Designing a minibinder against a folate pathway pyrophosphokinase

The target is 2-amino-4-hydroxy-6-hydroxymethyldihydropteridine pyrophosphokinase from Prevotellaceae.

Target sequence: MFDKTKLVVAFGSNFEPKINIAKAKQRLSSAFETIKFSSEIWTDPINIKSEKFINCIAIAETSSDLNSVLHNLKEIEDECGNTIQKRKSGKVTMDVDILKYGDVIMHEDDWKRQYIIQLLKELNINIK

Starting binder sequence: QSSDRRLRRIMRGFRAQLRYYLRELARLLSNGSPDDEEVREFAADFADAFRDFRRQLRRHLARQ

Folding the sequences together gives this model.
Amino acid sequence: MFDKTKLVVAFGSNFEPKINIAKAKQRLSSAFETIKFSSEIWTDPINIKSEKFINCIAIAETSSDLNSVLHNLKEIEDECGNTIQKRKSGKVTMDVDILKYGDVIMHEDDWKRQYIIQLLKELNINIK
Amino acid sequence: QSSDRRLRRIMRGFRAQLRYYLRELARLLSNGSPDDEEVREFAADFADAFRDFRRQLRRHLARQ
Repeated sequence: MFDKTKLVVAFGSNFEPKINIAKAKQRLSSAFETIKFSSEIWTDPINIKSEKFINCIAIAETSSDLNSVLHNLKEIEDECGNTIQKRKSGKVTMDVDILKYGDVIMHEDDWKRQYIIQLLKELNINIK
Repeated sequence: QSSDRRLRRIMRGFRAQLRYYLRELARLLSNGSPDDEEVREFAADFADAFRDFRRQLRRHLARQ
């Protein structure tokens, strides 16, 4: 199959965030073609005591199915050094979440967050 | 109907996530005995996916 599916991901880090965001961008660019990134934005953590996050959104295309994309994104998190021990201490080296895969919508509560709305608008993404 | 298409979309997304988490569970169990932290992380991630599915389903039903 040569069909491509639109992929929208949100990613963020609160531990060495400039380094880890740059690393995630490199890995996302290697994993997916035609990728575009939003601005990077500093946000306050939600529901945890931790350092501030840098958040970013990407839009890309993929010929991979959703299951394979989920696996690839987990690998990117692991490669950035994300571990259970760090997360317990409030350190998120990398979170990568799918917001949309084709017509499938995920993490719908996140779409109401102001920074998500802002960054999606930057990329002209209509998520309705 | 557009309502039917929306429900099928919600179900398709959840089935894909369920397949992914079942594969991850099988991998975790086949690599020997997972520790308590690995089990809790898996359970937390799966619970988050199920909560997202529940919220989407509830919103779908509220639109009826």

All structures and binding effects described here are predicted by computation, and none has been measured.

The first variant has glutamate in place of Asp52, in the binder's second helix. The starting design has no reliable placement on the target, so the aspartate has no contacts to name. The edit is predicted to be neutral and is not kept. With the same charge on a longer side chain, the placement remains uncertain.

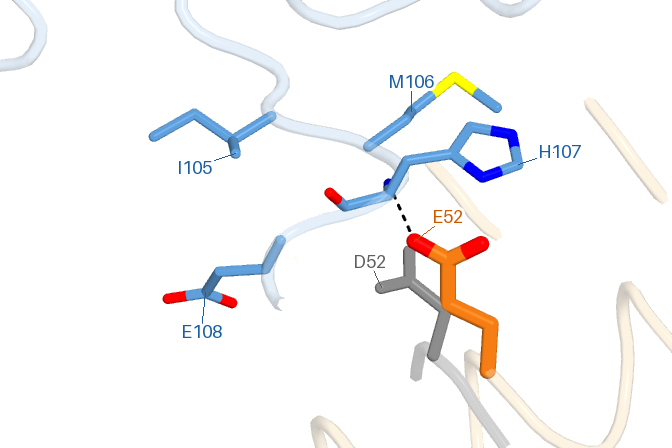
Glutamate in place of Asp52 near target residues Ile105 to Glu108, with the old side chain gray, the new one orange and the target's residues blue. Throughout, dashed lines are the polar contacts of just the one model drawn; only those that persist from model to model count as bonds in the text.

Next comes aspartate in place of Tyr20, in the first helix, again with no known partners. This is predicted to be deleterious and is dropped. An aromatic ring gives way to a small charged group, but without a dependable pose no contact explains the loss.

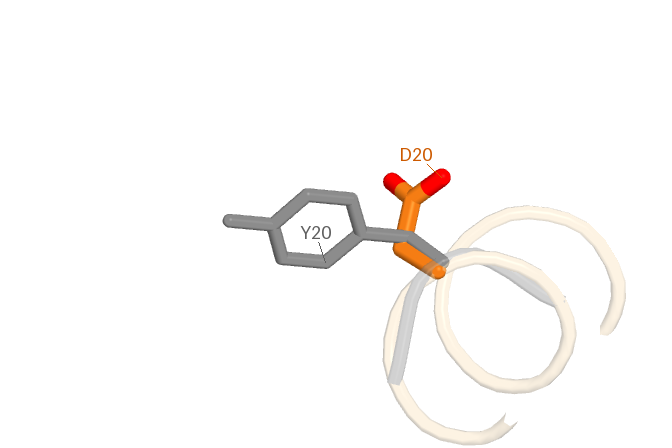
Aspartate in place of Tyr20, with the old binder laid onto the new pose and no target residue close enough to draw.

Proline in place of Glu41 alters a second-helix residue whose contacts are likewise undefined. The predicted effect is neutral, and glutamate stays. Proline usually disturbs helices, but with neither design docking convincingly, this says little about tolerance for it.

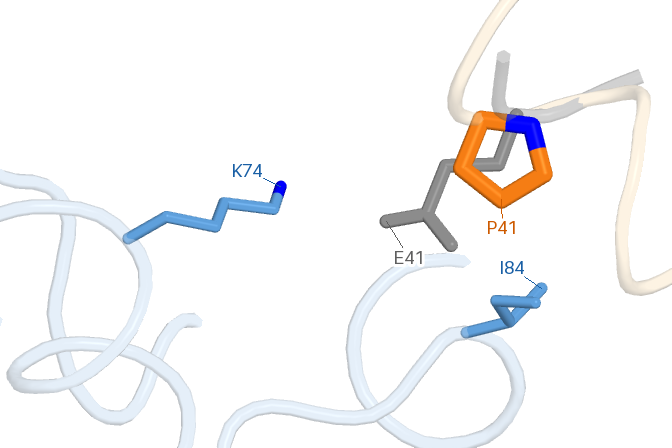
Proline in place of Glu41, with the target's Lys74 and Ile84.

Arginine in place of Gln56 adds a positive charge to the second helix, where the glutamine has no established partner. The prediction is deleterious, so the edit is discarded. The pose is still unresolved and offers no explanation.

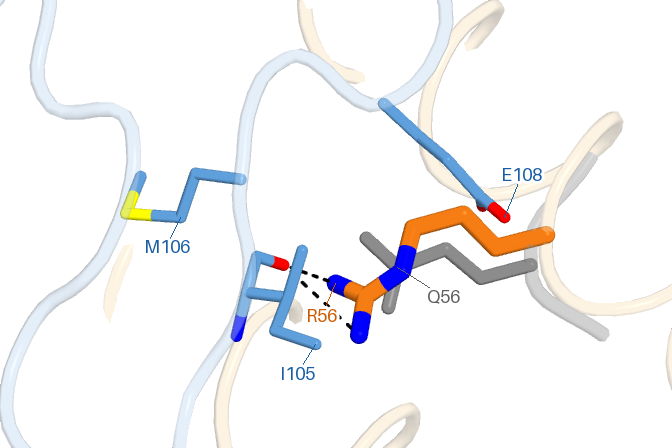
Arginine in place of Gln56, with the target's Ile105, Met106 and Glu108.

Methionine in place of Asp52 makes this still unplaced residue hydrophobic. It is predicted to be deleterious, and the starting sequence remains the best design so far. Glutamate was tolerated here, which may mean that polarity helps, though no reliable contacts support the idea.

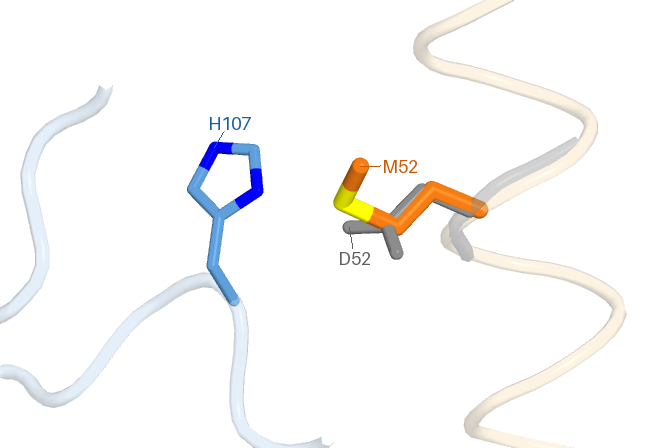
Methionine in place of Asp52 near the target's His107, with the old binder laid onto the new pose.

Asparagine in place of Gln56 shortens a side chain with no assigned contacts by one carbon. The edit is predicted to be beneficial and gives a new best design so far. The binder now has a credible pose, with Asn56 resting against the target's Val104 and Ile105 and hydrogen bonding to the Ile105 backbone. A short amide probably fits this loop at a distance that the longer glutamine and arginine do not.

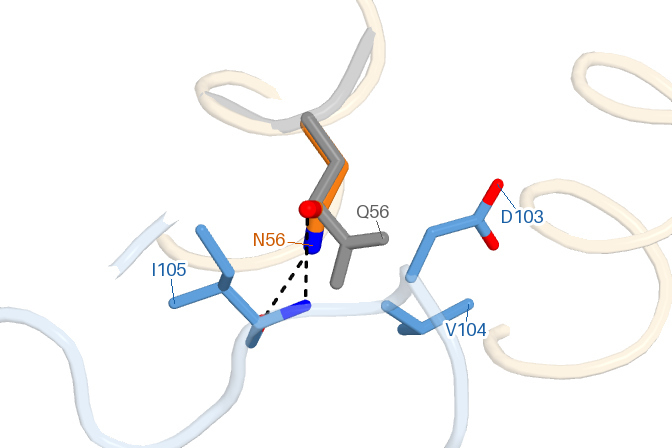
Asparagine in place of Gln56 beside the target's Asp103, Val104 and Ile105, with the old binder laid onto the new pose.

The following variant has aspartate in place of Asn56, the residue that now touches the target's Val104 and bonds to Ile105. This is predicted to be strongly deleterious, and asparagine is retained. The reliable pose disappears. Aspartate has almost the same shape, but it cannot donate a hydrogen bond to a backbone carbonyl, and its charge may be unwelcome near the target's Asp103 and Glu108.

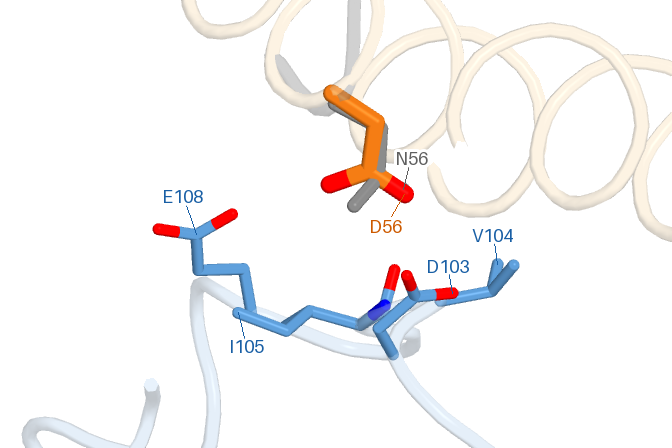
Aspartate in place of Asn56, laid onto the earlier design's pose, with the target's Asp103, Val104, Ile105 and Glu108.

Histidine in place of Asp48 removes a second-helix negative charge that lies close to the target's similarly charged Asp109. The outcome is predicted to be neutral, and the edit is not adopted. His48 only grazes Asp109. Relieving this repulsion is apparently not enough by itself.

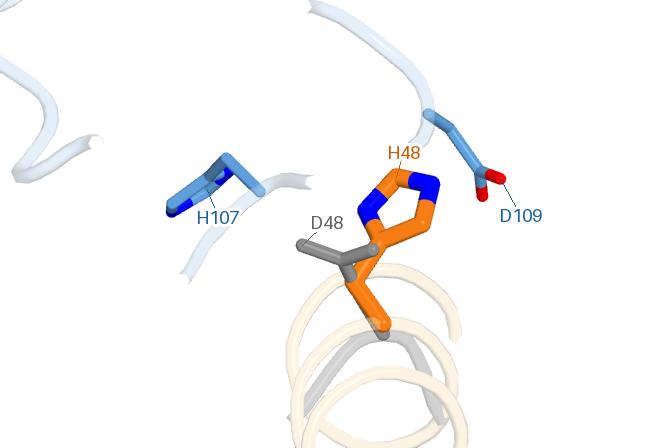
Histidine in place of Asp48, with the target's His107 and Asp109.

Asparagine in place of Glu37 changes a residue early in the second helix that lies against the target's Lys88. A deleterious effect is predicted, so glutamate remains. Asn37 makes no lasting contact with the target, plausibly because it lacks the negative charge that attracts lysine.

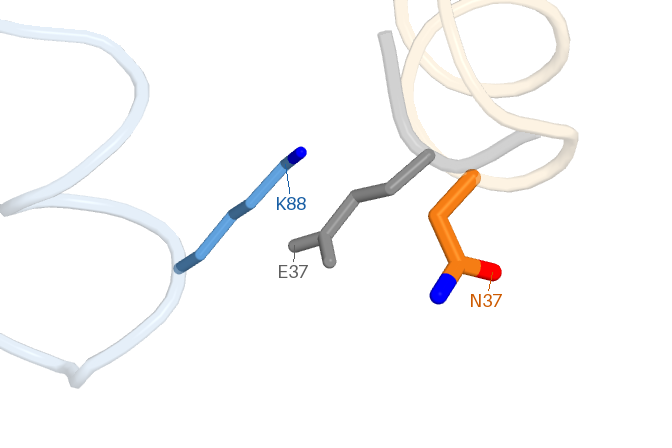
Asparagine in place of Glu37, with the target's Lys88.

One position along, aspartate in place of Glu38 shortens a side chain that touches the target's Ile84. This is predicted to be neutral and is left out. Asp38 forms a salt bridge with the target's Lys88 instead. Elsewhere, binder Glu24 pairs with target Lys74, while binder Tyr20 loses contact with target His71. The gains and losses may simply cancel.

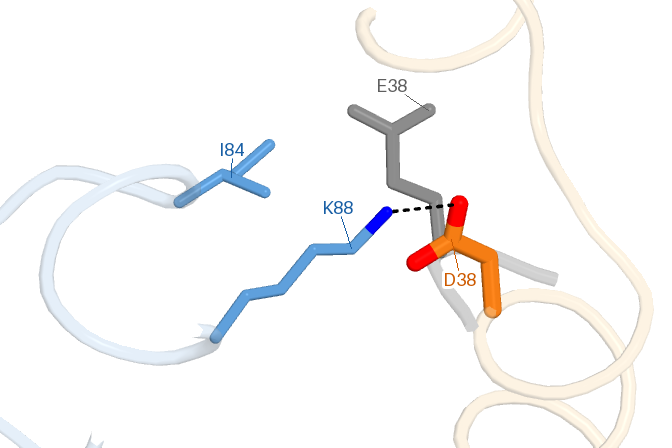
Aspartate in place of Glu38, with the target's Ile84 and Lys88.

In the first helix, asparagine in place of Gln17 shortens a residue that packs against the target's Met106. The edit is predicted to be deleterious and is rejected. Asn17 merely brushes the target's Leu70 and Met106, and although binder Asp52 no longer sits near the like charge of target Glu108, that does not compensate. The shortening that helped at position 56 seems here to cost necessary reach.

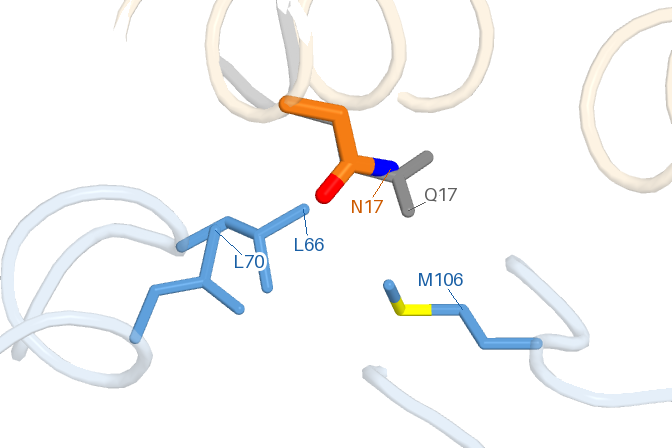
Asparagine in place of Gln17, with the target's Leu66, Leu70 and Met106.

Phenylalanine in place of Tyr20 removes the hydroxyl from a ring lying on the target's Leu70, His71 and Lys74. The prediction is beneficial, and this becomes the best design so far. Phe20 touches the same three residues, so the contacts do not explain the gain. Perhaps the patch prefers a nonpolar ring, which would also fit the earlier result with aspartate.

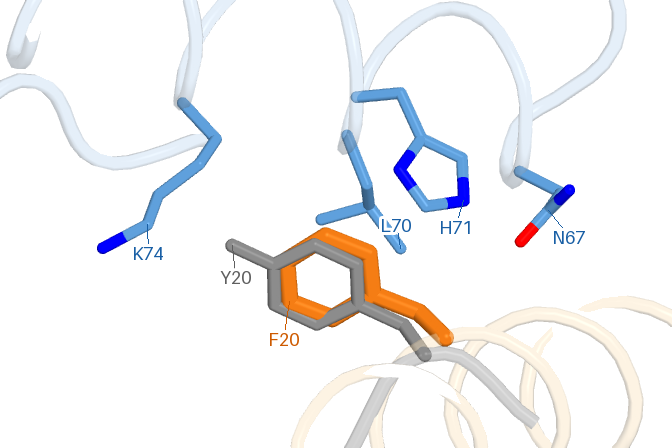
Phenylalanine in place of Tyr20, with the target's Asn67, Leu70, His71 and Lys74.

Alanine in place of Gly13 adds a methyl group where the first helix only skims the target's Leu66 and Val104. This edit is predicted to be beneficial and is carried forward. Ala13 packs against Val104. The methyl probably fills a small hydrophobic gap, and alanine also favors a helix more than glycine does.

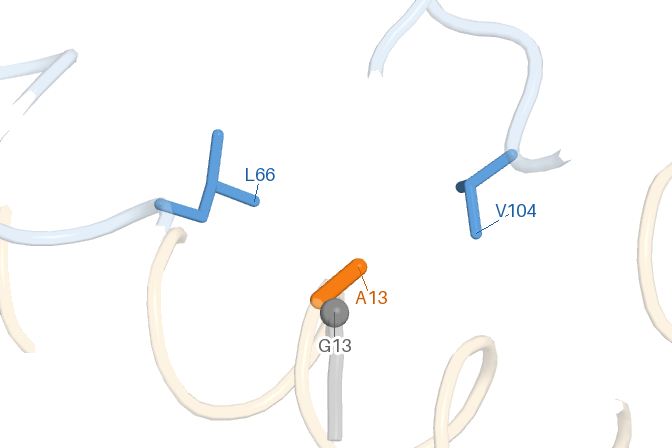
Alanine in place of Gly13, with the target's Leu66 and Val104.

Aspartate in place of Glu37 shortens the acid that rests on the target's Lys88. Its predicted effect is neutral, leaving the best design so far unchanged. Asp37 keeps that contact and forms a salt bridge with the lysine. Set beside the asparagine result, this suggests that charge matters more than length here.

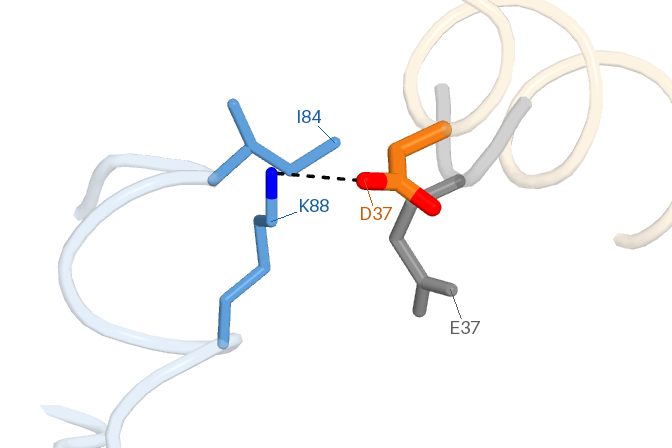
Aspartate in place of Glu37, with the target's Ile84 and Lys88.

Alanine in place of Asn31 changes a first-helix residue with no consistent target contact. The edit is predicted to be neutral and is not retained. Ala31 also stays clear of the target. A hydrogen bond appears between binder Asp48 and target His107, with no evident benefit.

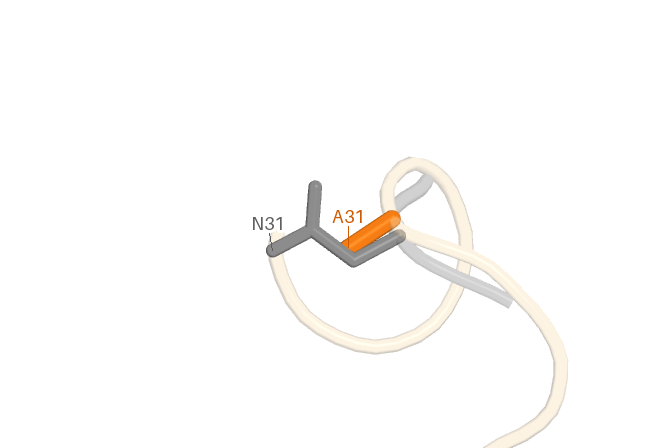
Alanine in place of Asn31, with no target residue close enough to draw.

Tryptophan in place of Arg27 puts a large ring where the first helix lightly touches the target's Lys74 and Asp78. Neutral is again the prediction, and arginine stays. Trp27 finds no stable partner, so the arginine's glancing contacts probably contribute little.

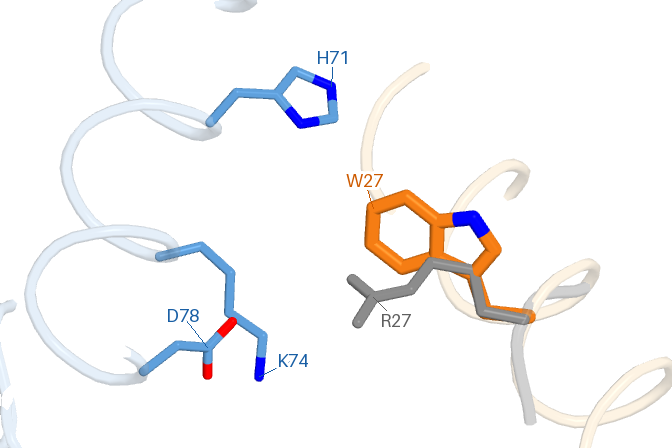
Tryptophan in place of Arg27, with the target's His71, Lys74 and Asp78.

Glycine in place of Ser30 removes a side chain that has no regular partner on the target. The change is predicted to be neutral and is set aside. Gly30 makes no steady contact either, consistent with this end of the first helix lying outside the interface.

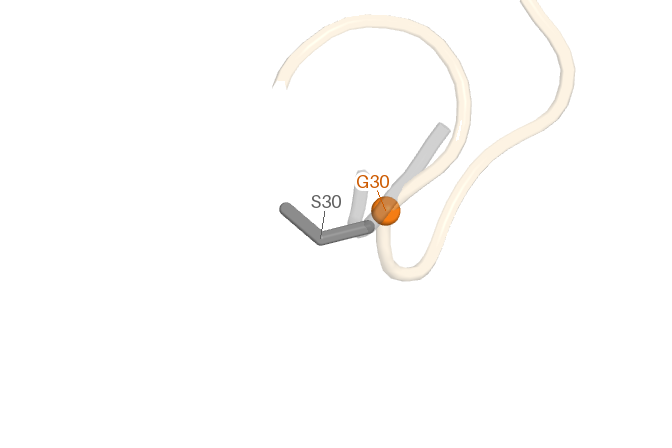
Glycine in place of Ser30, with no target residue close enough to draw.

Arginine in place of Asp48 reverses the charge next to the target's Asp109. The edit is predicted to be beneficial and is kept. Arg48 both hydrogen bonds to and packs against the target's His107. Since histidine here brought no gain, and neither did a hydrogen bond from Asp48, the advantage likely comes from arginine's reach and packing, perhaps helped by a positive charge near an acidic surface.

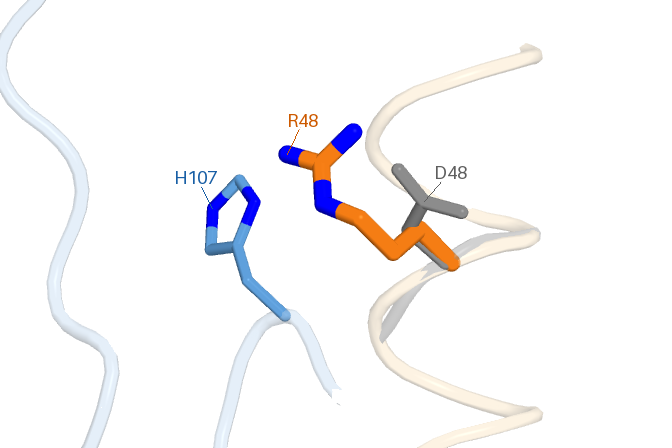
Arginine in place of Asp48, with the target's His107.

This variant is the best design overall. It differs from the start by Ala13, Phe20, Arg48 and Asn56, has a confidently modelled interface, and is predicted to bind far better.

Final binder sequence: QSSDRRLRRIMRAFRAQLRFYLRELARLLSNGSPDDEEVREFAADFARAFRDFRRNLRRHLARQ

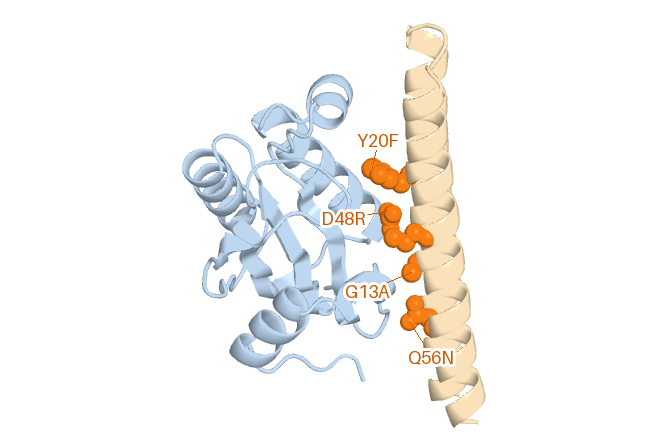
The whole final complex, with the target pale blue, the binder pale orange and the side chains that differ from the start as orange spheres.

The predictions favor a binder that engages the target's loop from Asp103 to His107 and the helices around it. Binder position 56 is the most sensitive, calling for a short, uncharged amide that bonds to the backbone of target Ile105. The first helix supplies close packing, with a small nonpolar residue at 13 against target Val104, glutamine's length at 17 against Met106, and a nonpolar aromatic ring at 20 against Leu70, His71 and Lys74.

Charges are best matched to the local surface. The predictions favor arginine at binder position 48, beside target His107, and either acid at 37, beside target Lys88. In the final model, binder Arg6 and Arg9 pair with target Asp103, Arg51 and Arg55 with target Asp109, and Arg59 with target Glu108, though none of these arginines is tested by an edit. Binder Asp35 and Glu41 likewise form salt bridges with target Lys88 and Arg87, respectively.

The edits to avoid, on these predictions, are aspartate at binder position 56, a shorter amide at 17 and loss of the negative charge at 37. Aspartate at 20, methionine at 52 and arginine at 56 also fare poorly, though only in designs without a reliable pose. The edits tried at positions 27, 30 and 31 make little predicted difference.